Scientist: The target is a family M41 peptidase from Streptomyces, possibly just one domain of it.

Target sequence: MSLRSTAEHEAAHAVVARHYRVPVHEVWVDPRTLAGRTECAKTSLQQTAVILAAGDLWCRELSALPYEDRACSDLRRFERDHGFQQLWHVEREARRILTQHREAVLGFAARLVREQHIVLTRSRAA

Starting nanobody: QVQLVESGGALVQPGGSLRLSCAASGFSFSLYNVRWYRQAPGKEREWVAGMTYIDGITSYEDSVKGRFTISRDDARNTVYLQMNSLKPEDTAVYYCNVYLGRNYWGQGTQVTVSS

Predicted structure:
């Protein structure tokens, strides 16, 4: 896992949230631990699931960077905690949105690598 | 049945070149990202290169940039790793990888760079 890979993971979450007009409050990556986080406003169960799937799906299918299949992915934690089981439909939707907004993911990821912590107010123009 | 088969590993002298192949069956490389990894004795498997299926974007680990090139031949359902300017540090078993609901790996092909 690299800082860029983490940044793309988090940027994917943020871009899908923005697609749904769900406010993104902050996004960060930590170059020491390679951890990251995207904090969004609450929204419907379906939109939440698609937002959560976005990070892993991007890294797995839409990025050339290394991919690690983590045992406790964002979506799997959500499924465990909320009983959501429509994974196929959720990933299909995330793939559609992320493919449409590929340049936005890469651009935000590049910014995130440079700044490491971005605090947003309500919405963010691309 | 999903299968990956690597080939082309050999013993070469420093500065030499090799082309590795990864032939796939049970799925099409045109629909999935492919990655190359390598594992030296006593070390963890490390990522070397990757290519996206949608638009063929490539990325490389820093120590191989400019020396290695990943490419794909959809008609043969085969992915290649062209390795130039080989160094003893490149000695490893090389694996191709795809993710289709889980990680699939080939058996690996041995590359040895030695005088």
């Amino acid at each position: 896992m690299s800082l860029r890979s983490t940044a793309e993971h988090e940027a994917a979450h943020a871009v899908v949230a923005r697609h749904y007009r769900v406010p993104v409050h902050e996004v960060w990556v930590d170059p020491r631990t390679l951890a990251g986080r995207t904090e969004c406003a609450k929204t419907s169960l379906q939109q939440t699931a698609v937002i959560l799937a976005a990070g892993d799906l991007w890294c797995r299918e839409l990025s050339a960077l290394p991919y690690e299949d983590r045992a406790c992915s964002d979506l799997r934690r959500f499924e465990r905690d909320h009983g959501f089981q429509q994974l196929w439909h959720v990933e299909r939707e995330a793939r559609r949105i992320l493919t449409q907004h590929r340049e936005a993911v890469l651009g935000f990821a590049a910014r995130l690598v440079r700044e490491q912590h971005i605090v947003l107010t309500r919405s963010r123009a691309a | 049945q999903v299968q990956l088969v690597e080939s082309g590993g050999a013993l070469v002298q420093p500065g030499g070149s090799l082309r590795l192949s990864c032939a796939a069956s049970g799925f099409s490389f045109s629909l999935y990202n492919v990655r190359w990894y390598r594992q030296a004795p006593g070390k963890e498997r490390e990522w070397v290169a990757g290519m996206t299926y949608i638009d063929g974007i490539t990325s490389y680990e820093d120590s191989v940039k400019g020396r290695f090139t990943i490419s794909r031949d959809d008609a043969r359902n085969t992915v290649y790793l062209q390795m130039n300017s080989l160094k003893p540090e490149d000695t490893a078993v090389y694996y191709c990888n795809v993710y289709l609901g889980r990680n699939y790996w080939g058996q690996g092909t041995q590359v040895t760079v030695s005088s």

Colleague: All structures and binding effects here are computed estimates, untested by experiment.

Scientist: Numbering each chain sequentially, the first candidate changes the binder's N to T at position 33 in CDR1 and M to L at position 51 in CDR2. N33 hydrogen-bonds to the target backbone at R60, E61 and S63, while M51 grazes target A64. What happens?

Colleague: It comes out ahead in the prediction and becomes the parent. T33 still rests against target E61, keeping only that backbone bond, and L51 remains peripheral. The contacts don't explain the gain.

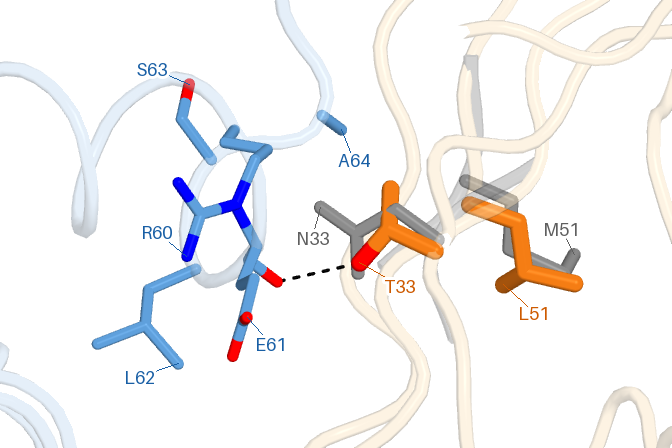
N to T at position 33 and M to L at position 51 near target R60 to A64, with old side chains gray, new ones orange and target residues blue. The close-ups each come from a single predicted structure, whose polar contacts are dashed; a bond that most other predictions lack is treated as absent in the text.

Scientist: Next come Y to I at position 53 in CDR2 and Y to V at position 99 in CDR3. Y53 hydrogen-bonds to target E61 and R95, and Y99 lies against target R60, Y67 and D69.

Colleague: The prediction is about level, so the parent stays. I53 finds no lasting contact and V99 reaches only target R60. Binder T33 gains a backbone bond to target S63, which may partly compensate.

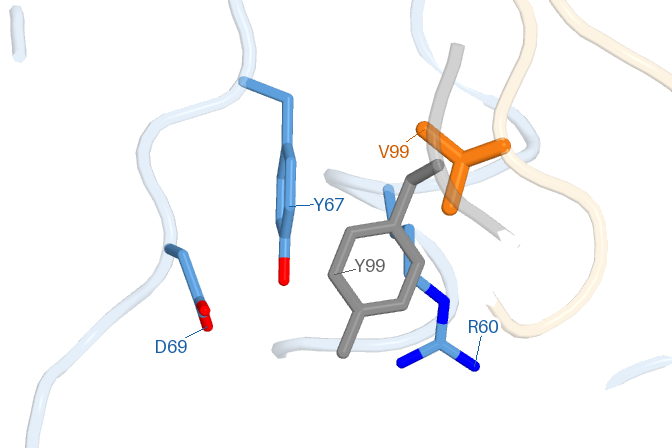
Y to V at position 99, beside target R60, Y67 and D69.

Scientist: What about L to I at position 51, on the fringe of target A64, with Y to F at position 53, removing the hydroxyl near target E61 and R95?

Colleague: That one falls behind in the prediction. I51 stays peripheral, F53 trades the hydrogen bonds for contact with target L62, and binder Y37 loses its backbone bond to target Y67. Since I53 was tolerated, the missing hydroxyl alone seems an insufficient explanation.

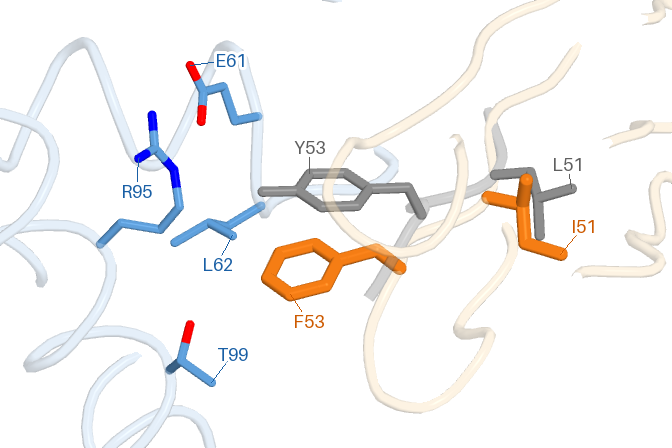
Y to F at position 53 and L to I at position 51, with target E61, L62 and R95.

Scientist: And S to N at position 59 in CDR2, with Y to A at position 99? S59 touches target A64, and Y99 covers target R60, Y67 and D69.

Colleague: It comes out far behind, with no reliable predicted arrangement. Alanine probably leaves that patch uncovered, though N59 could also be responsible.

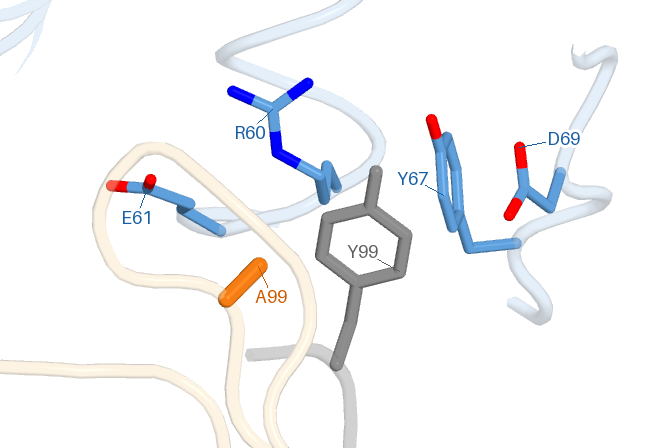
Y to A at position 99, near target R60, Y67 and D69.

Scientist: Take T to E at position 33 and G to L at position 50. T33 bonds to the backbone of target E61, and G50, in CDR2, skims target A64.

Colleague: The prediction puts it far behind and cannot place it with certainty. Glutamate might repel target E61, or leucine might crowd a space that suits glycine.

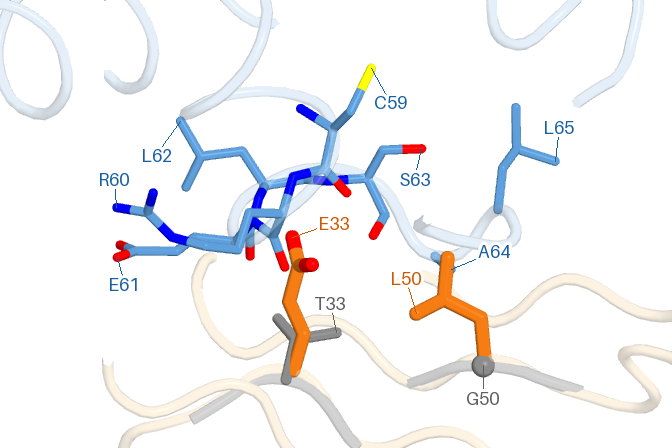
T to E at position 33 and G to L at position 50, overlaid on the parent's pose near target E61 and A64.

Scientist: How about R to D at position 35 in CDR1 and D to S at position 55 in CDR2? R35 hydrogen-bonds to the target backbone at C59, R60, S63 and L65, and D55 forms a salt bridge with target R102.

Colleague: Far behind in the prediction, without a convincing complex. Arginine can donate hydrogen bonds to several carbonyls where this target helix ends, which aspartate cannot. Serine also gives up the charge pair, so either loss could matter.

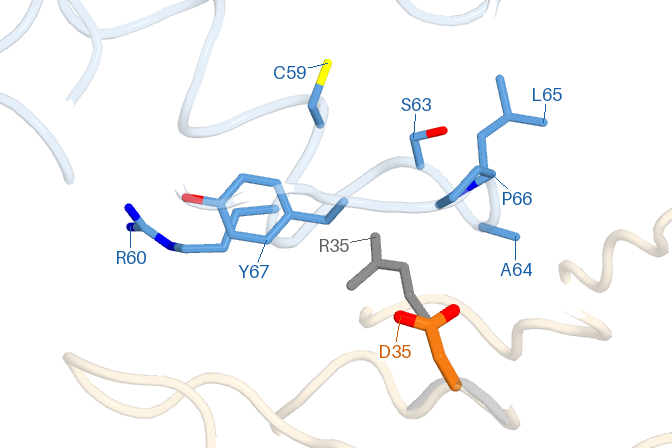
R to D at position 35, overlaid on the parent's pose near target C59, R60, S63 and L65.

Scientist: Suppose it is R to L at position 35, facing that same backbone, with Y to Q at position 99, over target R60, Y67 and D69.

Colleague: This lands far behind, its predicted placement uncertain. Leucine's side chain cannot hydrogen-bond and glutamine lacks a broad ring, so both patches may suffer.

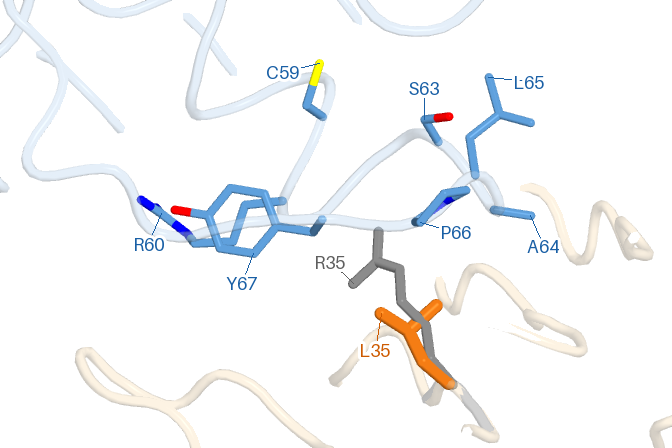
R to L at position 35, overlaid on the parent's pose along target C59 to Y67.

Scientist: Then D to Y at position 55, the partner of target R102, and Y to I at position 99, again over target R60, Y67 and D69?

Colleague: The parent stays ahead in the prediction. Y55 touches target R102 without a salt bridge, and I99 no longer reaches target D69. Because the smaller V99 was tolerated, the lost charge is the likelier cause.

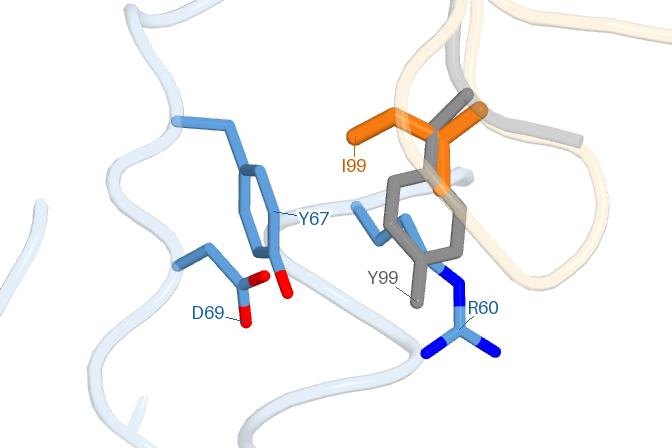
Y to I at position 99, beside target R60, Y67 and D69.

Scientist: Consider T to R at position 52 in CDR2, with Y to L at position 99. T52 nestles against target L62, S63 and A64, and Y99 has its usual contacts.

Colleague: It drops far behind in the prediction, with no dependable fit. Arginine may be too bulky there, or repelled by target R102, although leucine's share is unknown.

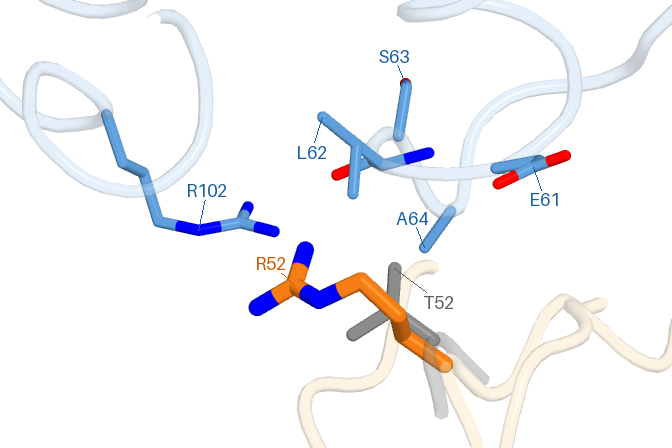
T to R at position 52, overlaid on the parent's pose near target L62, S63, A64 and R102.

Scientist: What of Y to M at position 53 and D to T at position 55? The old residues bond to target E61, R95 and R102 between them.

Colleague: Far behind, and the predicted docking is unsettled. Neither replacement preserves the old chemistry. As I53 managed without hydrogen bonds, suspicion leans toward losing the acid.

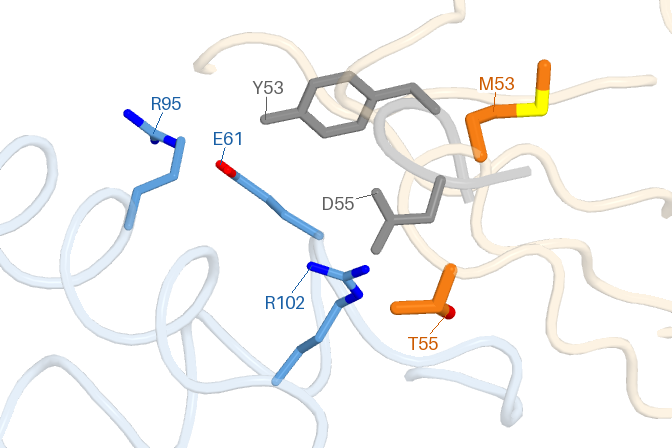
Y to M at position 53 and D to T at position 55, with target E61, R95 and R102.

Scientist: Now R to K at position 35, along the target backbone from C59 to L65, and I to F at position 54 in CDR2, against target L62.

Colleague: The prediction leaves it far behind, with no trustworthy geometry. Lysine keeps the charge but lacks arginine's spread of hydrogen-bond donors, so charge may not suffice. Phenylalanine's bulk is another possibility.

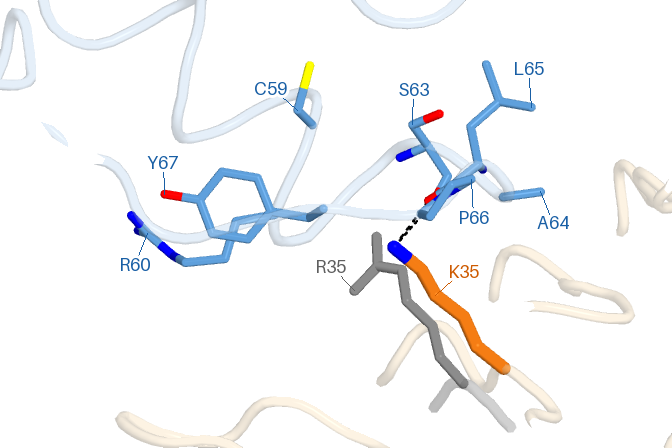
R to K at position 35, near target C59, R60, S63 and L65.

Scientist: How do I to S at position 57 and S to R at position 59 fare, both in CDR2? I57 brushes target A64 and R102, and S59 touches target A64.

Colleague: They come out far ahead in the prediction and give the new parent. S57 stays marginal. R59 forms a salt bridge with target E8, bonds to the backbone of S63 and lies along A64 and L65. That reach probably drives the gain, despite the target's positive R4 and R102 nearby, though neither substitution is isolated.

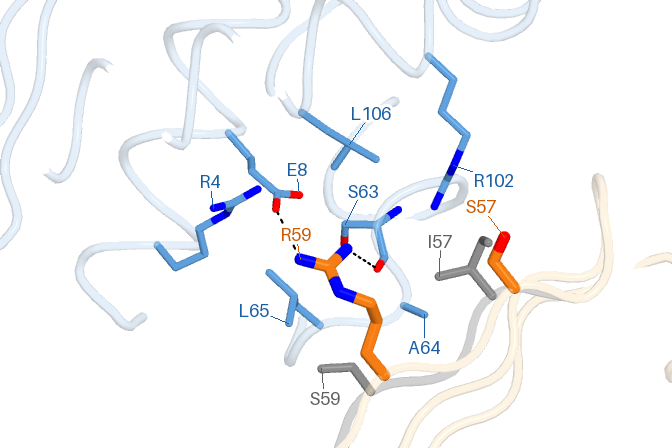
S to R at position 59 and I to S at position 57, with target R4, E8, S63 and R102.

Scientist: From there, G to E at position 50 and S to D at position 57? Both old residues skim target A64, and S57 also target R102.

Colleague: That candidate trails far behind in the prediction and lacks a credible pose. As with leucine earlier, position 50 may have no room, but D57 could contribute.

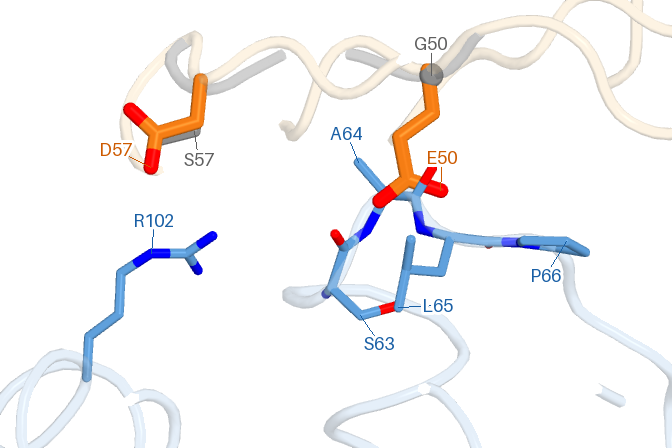
S to D at position 57 and G to E at position 50, overlaid on the parent's pose near target A64 and R102.

Scientist: And I to V at position 54, with Y to W at position 99? I54 touches target L62 and T99. Binder Y99 covers target R60, Y67 and D69, now hydrogen-bonding to D69.

Colleague: The prediction hardly moves, and the parent stays. Both replacements keep those contacts, probably because each resembles the old residue.

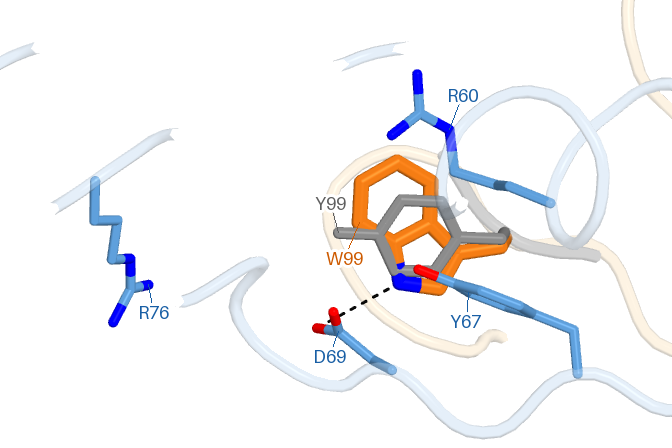
Y to W at position 99, with target R60, Y67 and D69.

Scientist: What if Y to W at position 99, over that same patch, accompanies S to F at position 57, which only brushes target A64 and R102?

Colleague: This comes out ahead in the prediction, and both are kept. F57 lies against target R102 and L106, while W99 covers its patch without the hydrogen bond. Tryptophan brought no gain alongside V54, so the new ring contact at 57 is the likelier source.

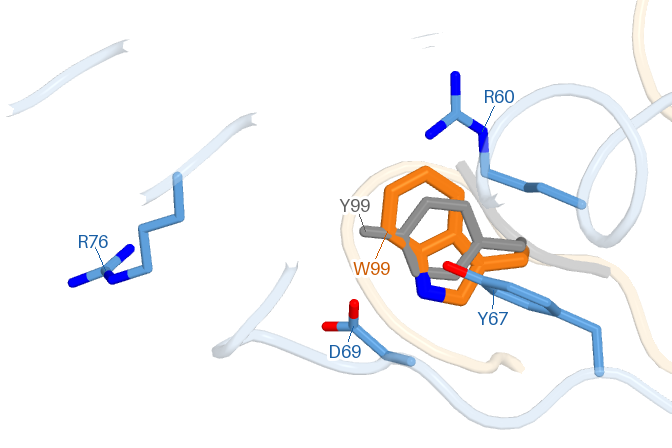
Y to W at position 99, shown against target R60, Y67 and D69.

Scientist: Which design is best overall?

Colleague: That one, far ahead of the start in the prediction, with a confidently modelled interface. It carries the substitutions T33, L51, F57, R59 and W99.

Final sequence: QVQLVESGGALVQPGGSLRLSCAASGFSFSLYTVRWYRQAPGKEREWVAGLTYIDGFTRYEDSVKGRFTISRDDARNTVYLQMNSLKPEDTAVYYCNVWLGRNYWGQGTQVTVSS

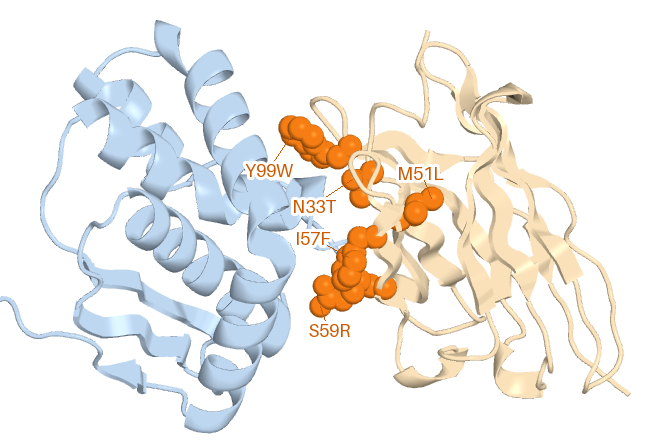
The whole final complex, target pale blue and binder pale orange, with side chains changed from the start as orange spheres.

Scientist: So what does this target want from a binder?

Colleague: The predictions favor hydrogen-bond donors for the target's backbone from C59 to L65: arginine at binder position 35, supported by threonine at 33. They favor complementary charges, with binder R59 reaching target E8 and binder D55 meeting target R102. Rings suit binder position 57, against target R102 and L106, and position 99, over target R60, Y67 and D69, although valine was tolerated there. Binder W47 rests on target L65 and P66, and binder Y53 bonds to target E61 and R95.

They disfavor replacing the binder's R35 or D55, enlarging G50 or T52, and putting an acid at 33. Since substitutions always came in pairs, these remain inferences about individual positions.